Substitutions in a minibinder against a Clostridiaceae 2'-5' RNA ligase

The starting design is a 68-residue minibinder that meets its target, a 2'-5' RNA ligase from Clostridiaceae, through its second and third helices and the loop between them.

Target sequence: MKYYLVALFDKDSYSFVESIQKNICKKYKLYRKLPVLHITLEVIDDPDIDKLDKIVSDVMKPYKRFRVELNGVICFDPPYKSVNLKVENKGYITRLVRHINENLKIHHFKVREDINNWDLHVSLASTNYAIRKWSTDEYRIACENTRNANPKKVARIDRLELWKPINNKKTMTVKSFSLKEY

Starting design: GRFPVPPGMSPRQQELWQELERRLRARGASDEQVREALADFEDVAQGNGSAFPDVSLEEHLENLIEDV

A model of the two together, with the target as the first chain:
């Protein structure tokens, strides 16, 4: 099974992004419960979890809580029909993503091959697992409206987590990597 | 199966619910393990927001089986 290494927002940054997510998802009645907001940093196929934990913990030692720039919108066409906030590919997040990927490759983990072409994003809404599957026209309108609002925020990351692809909040988080304040 | 299909599932979702229970029991999962996996499947199938939008419902079923 694939495991997901994600960056998670502090409370205030999460609330900002969630307000945008709520506007889309309530207007189109997509979900009973909103999907958890996150930035996927890496995807690892069939990892040795204890080794992965050690490597990621070591890579993260010099990292403190850091900022990311949320700037604009990326929309993924059918079959996904997803509206996402774009994360600028610069600063600490770019270095962290590259450093994690390189260290996992050296230790023979099955990870992404072309991280330089990875579009960092926060998924707000998609057709998958929605209780109401929005039409292609609704998706295009939502994408255009969100793009025209031109969302911008300097958001803060306060931890990483390793998730298994199980949507149970009690068991989804396999490991947690807290970032020190400063 | 022992756990009835919840209301509001599509024909495909009902088929996958029954397949999930059948396969978990064939692997020797306990009633509690089956109940927990089916509750997770129901949450995803009924729009309680998956963090994994690229994971199909069929792949989610396979992940639940592997997790047990």
């Amino acid at each position: 099974m694939k495991y997901y290494l994600v960056a998670l927002f502090d409370k205030d940054s999460y609330s900002f992004v969630e307000s945008i997510q709520k506007n889309i998802c309530k207007k189109y009645k997509l979900y009973r419960k909103l999907p958890v907001l996150h930035i996927t940093l890496e995807v690892i196929d069939d990892p040795d979890i204890d080794k992965l934990d050690k490597i990621v913990s070591d890579v993260m030692k010099p990292y403190k809580r850091f900022r990311v720039e949320l700037n604009g919108v990326i929309c993924f066409d059918p079959p996904y029909k997803s509206v996402n906030l774009k994360v600028e590919n610069k600063g600490y997040i770019t270095r962290l993503v590259r450093h994690i990927n390189e260290n996992l490759k050296i230790h023979h983990f099955k990870v992404r091959e072309d991280i330089n072409n990875w579009d960092l994003h926060v998924s707000l809404a998609s057709t998958n697992y929605a209780i109401r599957k929005w039409s292609t026209d609704e998706y295009r309108i939502a994408c255009e409206n969100t793009r025209n609002a031109n969302p911008k925020k300097v958001a803060r990351i306060d931890r990483l987590e390793l998730w298994k692809p199980i949507n149970n909040k009690k068991t989804m988080t396999v490991k947690s990597f807290s970032l020190k304040e400063y | 199966g022992r756990f009835p299909v919840p209301p509001g599932m599509s024909p495909r979702q009902q088929e996958l619910w029954q397949e999930l229970e059948r396969r978990l029991r064939a692997r020797g999962a306990s009633d509690e393990q089956v109940r927990e996996a089916l509750a997770d499947f129901e949450d995803v199938a009924q729009g309680n927001g998956s963090a994994f939008p690229d994971v199909s419902l069929e792949e989610h079923l396979e992940n639940l089986i592997e997790d047990v």

The binder's loop makes backbone hydrogen bonds to target Arg32, Lys33, Asn128, Tyr129 and Asn167, and sets Phe52 against target Tyr4, Trp163, Pro165 and Met172. Helix 2 touches target Tyr129 and Asn168, while helix 3 lies along target Lys164 to Ile166. All structures and outcomes here are computed rather than measured, with each predicted complex scored at its interface. Each step is built on, and compared with, the current lead, initially the starting design.

Step 1. Phe52Ile with Leu64Val scores far below the starting design. The variant cannot be placed reliably on the target. Both substitutions shrink hydrophobic side chains, Phe52 in the patch around target Trp163 and Leu64 against target Ile166, so lost packing is a plausible cause, though either could be responsible.

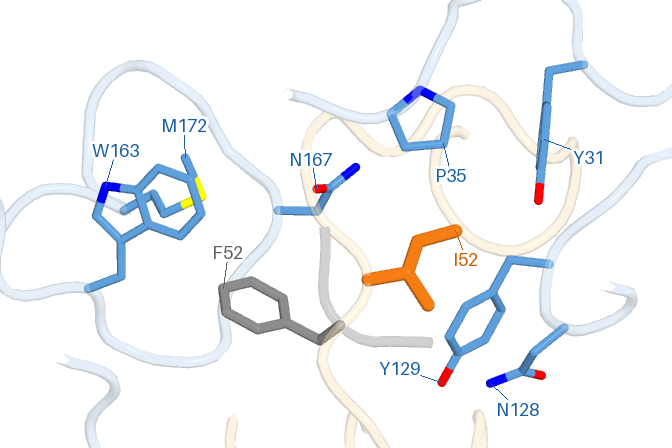
Phe52Ile, laid onto the earlier pose near target Tyr129, Trp163 and Met172, with the old side chain gray, the new one orange and target residues blue. Here and below, any dashes link polar atoms that lie close in one sampled model; the text goes by what most predictions agree on, which may be fewer bonds.

Step 2. Val44Glu leaves predicted binding about the same. The helix 2 glutamate still rests on target Tyr129 and adds packing and a hydrogen bond at the backbone of target Asn167. The cost of drawing a charge out of water may offset that gain. Val44 stays.

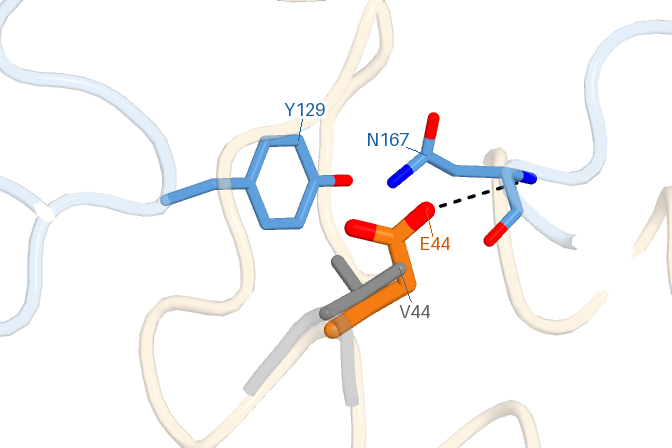
Val44Glu with target Tyr129 and Asn167.

Step 3. Phe52His with Ser56Pro ranks lower. The smaller, more polar histidine leaves target Tyr4, Trp163 and Met172, lying instead against Tyr129, Pro165 and Ile166. Pro56 loses the serine's backbone hydrogen bond to target Tyr129. Either loop change could explain the drop.

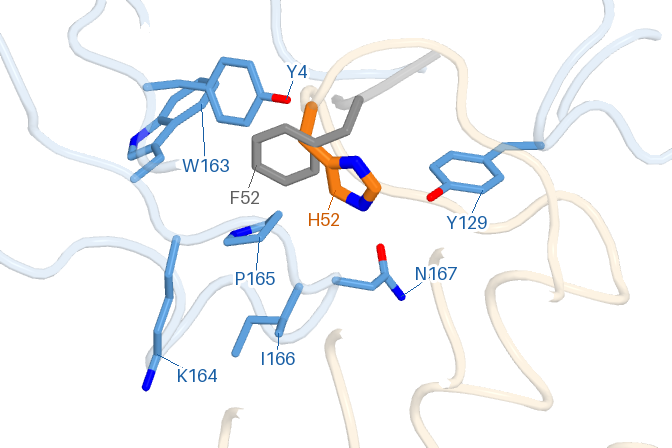
Phe52His with target Tyr4, Tyr129, Trp163, Pro165 and Ile166.

Step 4. Val55Phe is expected to hurt. The ring packs against target Tyr4, Tyr129 and Pro165, but this loop position gives up its backbone hydrogen bonds to target Asn128 and Tyr129, and binder Ala51 loses its bond to target Asn167. The added bulk seems to displace the loop.

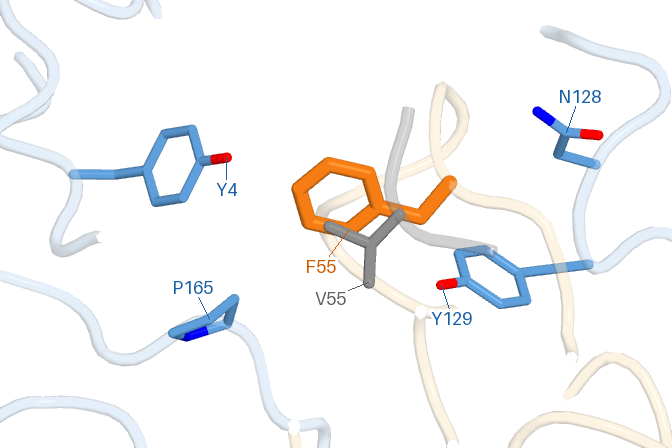
Val55Phe with target Tyr4, Asn128, Tyr129 and Pro165.

Step 5. Val44Met with Gln46Phe ranks level with the current lead and is not kept. Met44 extends from target Tyr129 to Asn167, while Phe46, like the glutamine before it, only grazes target Ile131. Binder Gly47 gains a backbone hydrogen bond, but Gly49 and Ala51 lose theirs to target Asn167, perhaps cancelling any benefit.

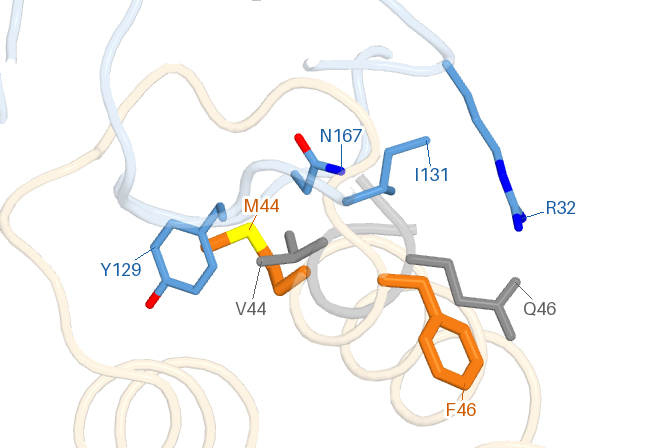
Val44Met and Gln46Phe with target Arg32, Tyr129, Ile131 and Asn167.

Step 6. Ser50Tyr scores above the starting design and becomes the current lead. The loop serine touched target Tyr129 and Asn167; tyrosine also covers Pro165 and Ile166 and hydrogen-bonds to the Pro165 backbone. Binder His60 joins it there, and Gly47 bonds to the target Tyr129 backbone. Filling this space apparently outweighs the bonds that binder Gly49 and Ala51 lose to target Asn167.

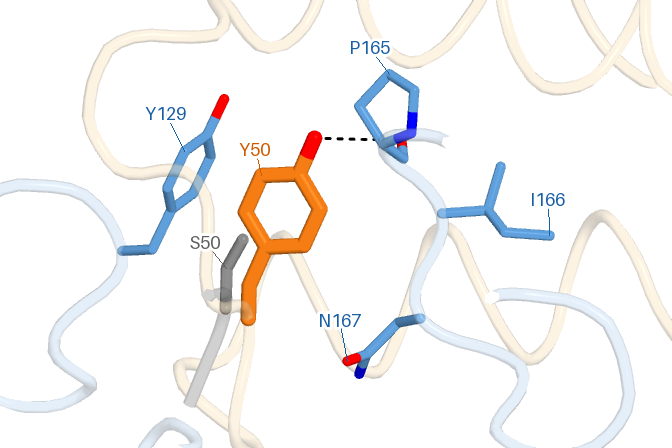
Ser50Tyr with target Tyr129, Pro165, Ile166 and Asn167.

Step 7. With Gly47Pro, predicted binding is far weaker. Gly47, just after helix 2, made a backbone hydrogen bond with target Tyr129, and the variant has no dependable docked position. Proline lacks an amide hydrogen and cannot adopt many glycine conformations, which probably disrupts this turn.

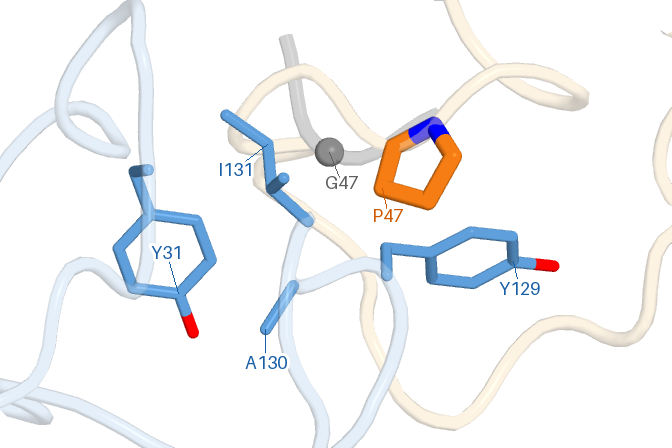
Gly47Pro with target Tyr31, Tyr129, Ala130 and Ile131.

Step 8. Tyr50Val ranks far lower. Valine leaves target Tyr129, Pro165 and Ile166 for Val36 and Met172, and binder Gly49 and Val55 lose backbone bonds to target Lys33 and Tyr129, respectively. A short, branched side chain seems unable to span the ring's site, letting the loop shift.

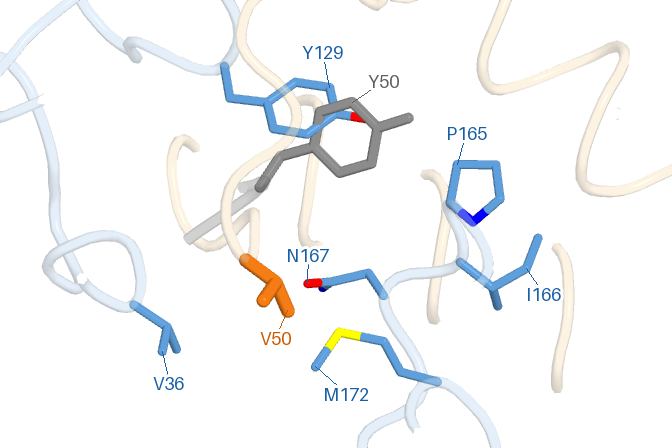
Tyr50Val with target Val36, Tyr129, Pro165, Ile166 and Met172.

Step 9. Tyr50Asn with His60Tyr scores below the current lead. Asn50 reaches only target Tyr129 and Asn167, as serine did. On helix 3, Tyr60 stays against target Ile166 but bonds to the backbone of Asn167 instead of Pro165, and binder Asp40 loses its bonds to target Asn167 and Asn168. Removing the ring at 50 may contribute, but is not tested alone here.

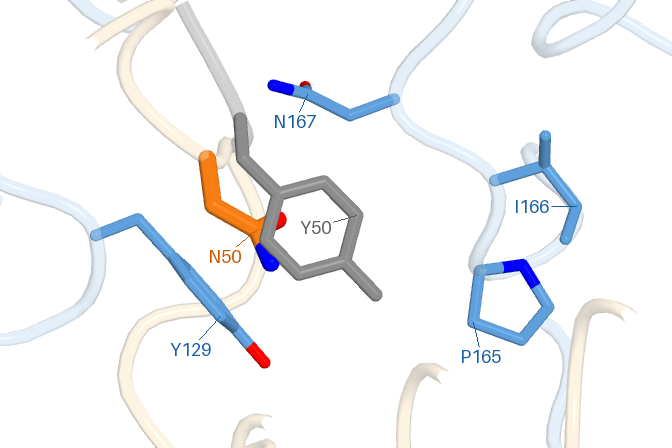
Tyr50Asn with target Tyr129, Pro165, Ile166 and Asn167.

Step 10. Ser56Met is expected to hurt greatly. No reliable complex is obtained. The serine bonded to target Tyr129 through its backbone, so the contacts alone do not explain this. A small polar residue just before helix 3 may help start the helix and shape the loop.

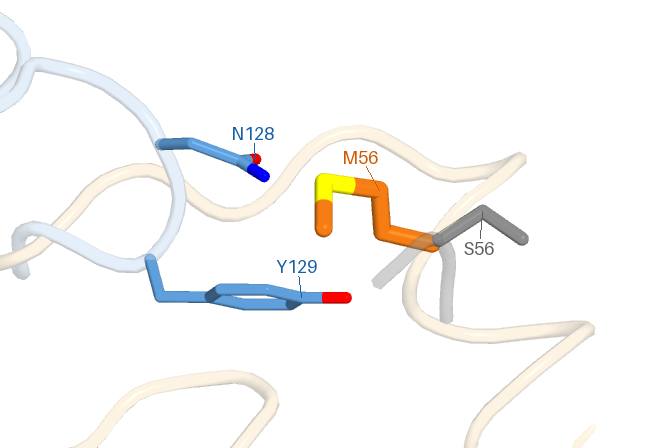
Ser56Met, laid onto the earlier pose, with target Asn128 and Tyr129.

Step 11. Val44Ile with Gly47Ser scores far below the current lead. Ile44 keeps valine's contacts with target Tyr129 and Asn167. Ser47 presses against target Tyr129, Ala130 and Ile131, replacing glycine's backbone pairing with side-chain hydrogen bonds. Given step 7, losing glycine is the likelier cause, although the pair is not separated.

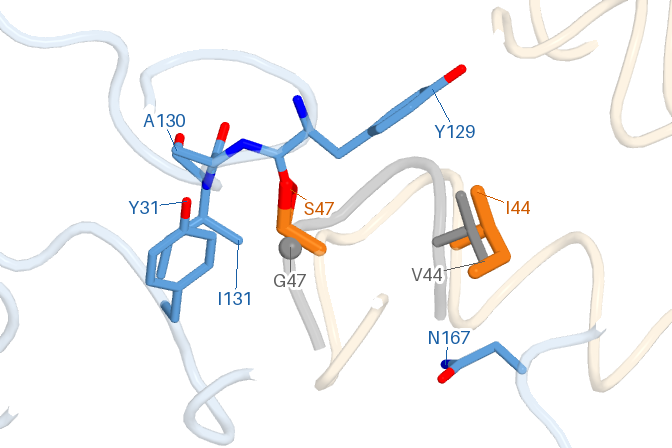
Gly47Ser and Val44Ile with target Tyr129, Ala130, Ile131 and Asn167.

Step 12. Tyr50Phe makes little difference to predicted binding. Phenylalanine covers the same target residues, Tyr129 and Pro165 to Asn167, without the hydrogen bond to Pro165. This suggests that the ring matters more than the hydroxyl. Tyr50 is retained.

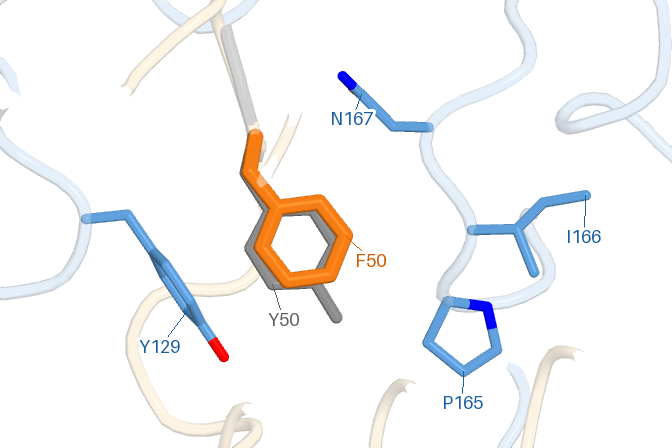
Tyr50Phe with target Tyr129, Pro165, Ile166 and Asn167.

Step 13. Gln46Trp with Asn48Lys ranks higher, and both pass into the current lead. At the end of helix 2, tryptophan packs on target Ile131, which glutamine only brushed. Lys48 lies along target Arg32 and Lys33 despite their like charges, and keeps the backbone bond to target Asn167. Binder Gly47 switches its backbone pairing from target Tyr129 to Lys33, while Gly49 and Tyr50 gain bonds to target Lys169 and Asn167, respectively. Neither substitution can be credited alone.

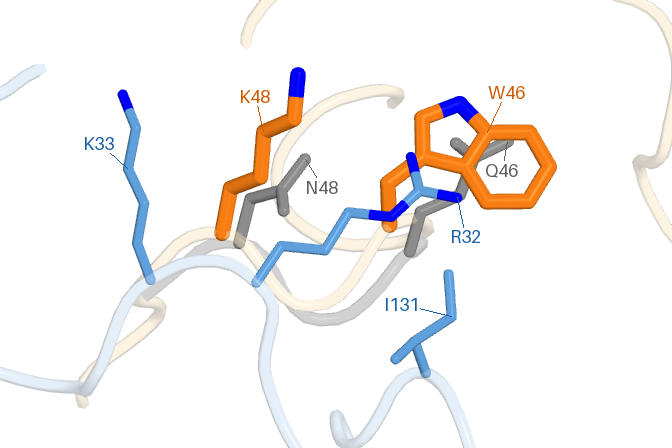
Asn48Lys and Gln46Trp with target Arg32, Lys33 and Ile131.

Step 14. Leu57Pro gives stronger predicted binding and is carried forward. The contacts do not explain the gain, since proline loses leucine's backbone hydrogen bond to target Tyr129 and hardly touches it. Proline often suits the first turn of a helix, so it may steady the start of helix 3.

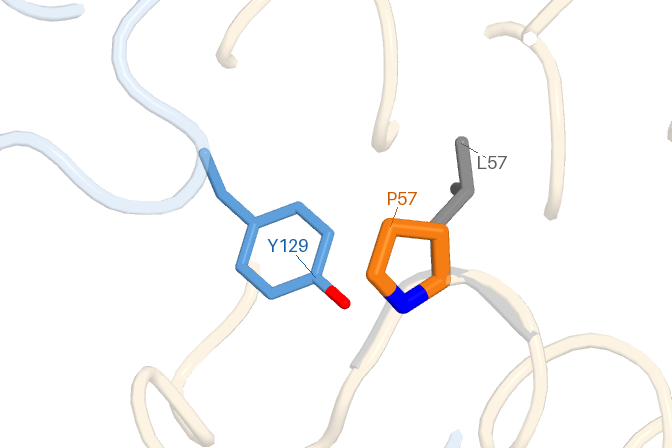
Leu57Pro with target Tyr129.

Step 15. For Tyr50Ile, predicted binding is far weaker. Like valine, isoleucine abandons target Tyr129, Pro165 and Ile166, pairing its backbone with Val36 and lying against Lys169 and Met172. Binder Trp46 also comes off target Ile131. A branched aliphatic side chain again appears to shift the loop.

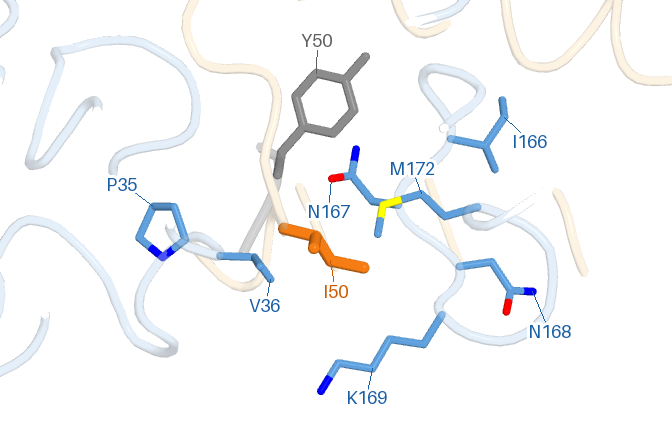
Tyr50Ile with target Val36, Ile166, Asn167, Lys169 and Met172.

Step 16. Asp40Asn with Val44Thr ranks far lower. Asp40, on helix 2, hydrogen-bonded to the backbone of target Asn167 and Asn168, whereas neutral asparagine makes only glancing contact. Thr44 keeps target Tyr129 but loses Asn167. A carboxylate probably suits this stretch of backbone better, though the threonine may share the blame.

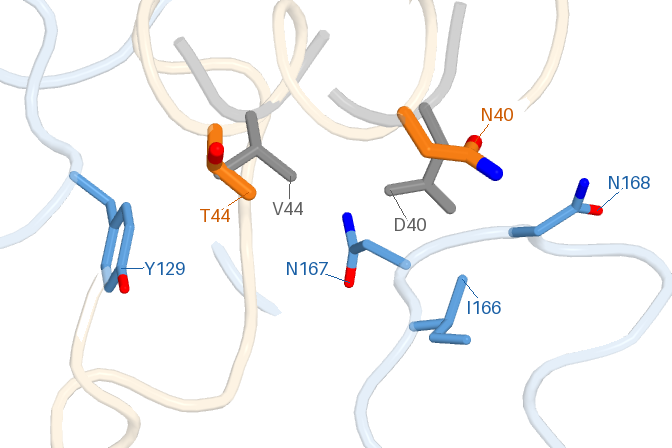
Asp40Asn and Val44Thr with target Tyr129, Ile166, Asn167 and Asn168.

Step 17. Asp67Lys scores below the current lead. Reversing this helix 3 charge removes the salt bridge with target Lys164. The lysine finds target Ile166 and a hydrogen bond to Thr171, which apparently do not replace the ion pair.

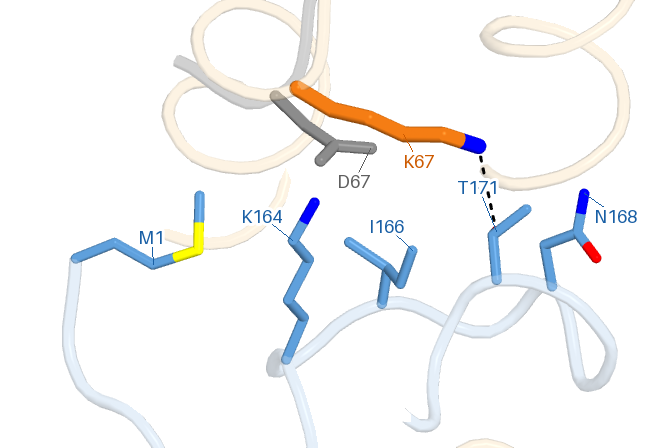
Asp67Lys with target Lys164, Ile166 and Thr171.

Step 18. Tyr50Leu is expected to hurt greatly. Leucine stays against target Tyr129, Ile166 and Asn167 but misses Pro165, and binder Trp46 and Lys48 lose their packing on target Ile131 and Arg32, respectively. Hydrophobicity alone seems insufficient without a flat ring's reach.

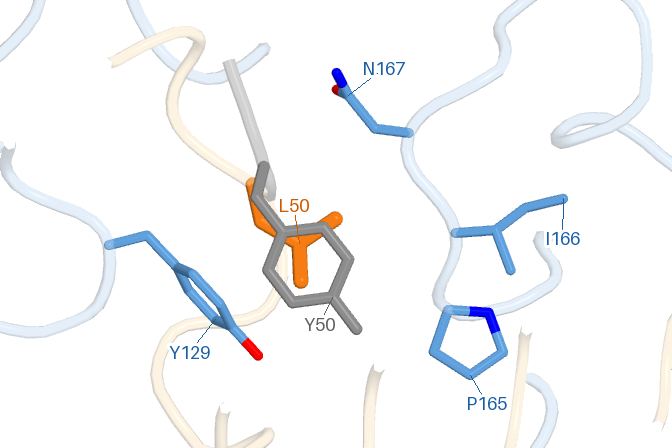
Tyr50Leu with target Tyr129, Pro165, Ile166 and Asn167.

The best design is the lead from step 14, carrying Gln46Trp, Asn48Lys, Ser50Tyr and Leu57Pro. It ranks far above the starting design, and its interface is predicted with confidence.

Final design: GRFPVPPGMSPRQQELWQELERRLRARGASDEQVREALADFEDVAWGKGYAFPDVSPEEHLENLIEDV

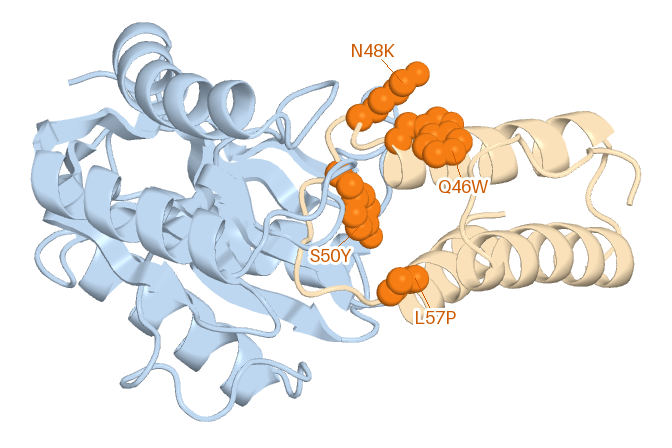
The final complex, with the target pale blue, the binder pale orange and side chains that differ from the start as orange spheres.

For this target, the predictions favor a binder loop held by backbone hydrogen bonds and anchored by aromatic rings. Position 50 wants tyrosine or phenylalanine spanning target Tyr129 and Pro165 to Asn167; valine, isoleucine and leucine fare far worse. Phe52 fills the patch around target Tyr4, Trp163 and Met172, and Leu64 covers target Ile166, though both are changed only in pairs. The loop appears to need Gly47 and compact residues at Val55 and Ser56, followed by Pro57 in helix 3.

On the flanks, the predictions favor Trp46 against target Ile131 together with Lys48, Asp67 opposite target Lys164, and probably Asp40 facing the backbone of target Asn167 and Asn168. Position 44 tolerates glutamate or methionine without clear gain. They argue against losing the ring at 50 or 52, replacing Gly47, adding bulk at 55 or 56, and putting a positive charge at 67.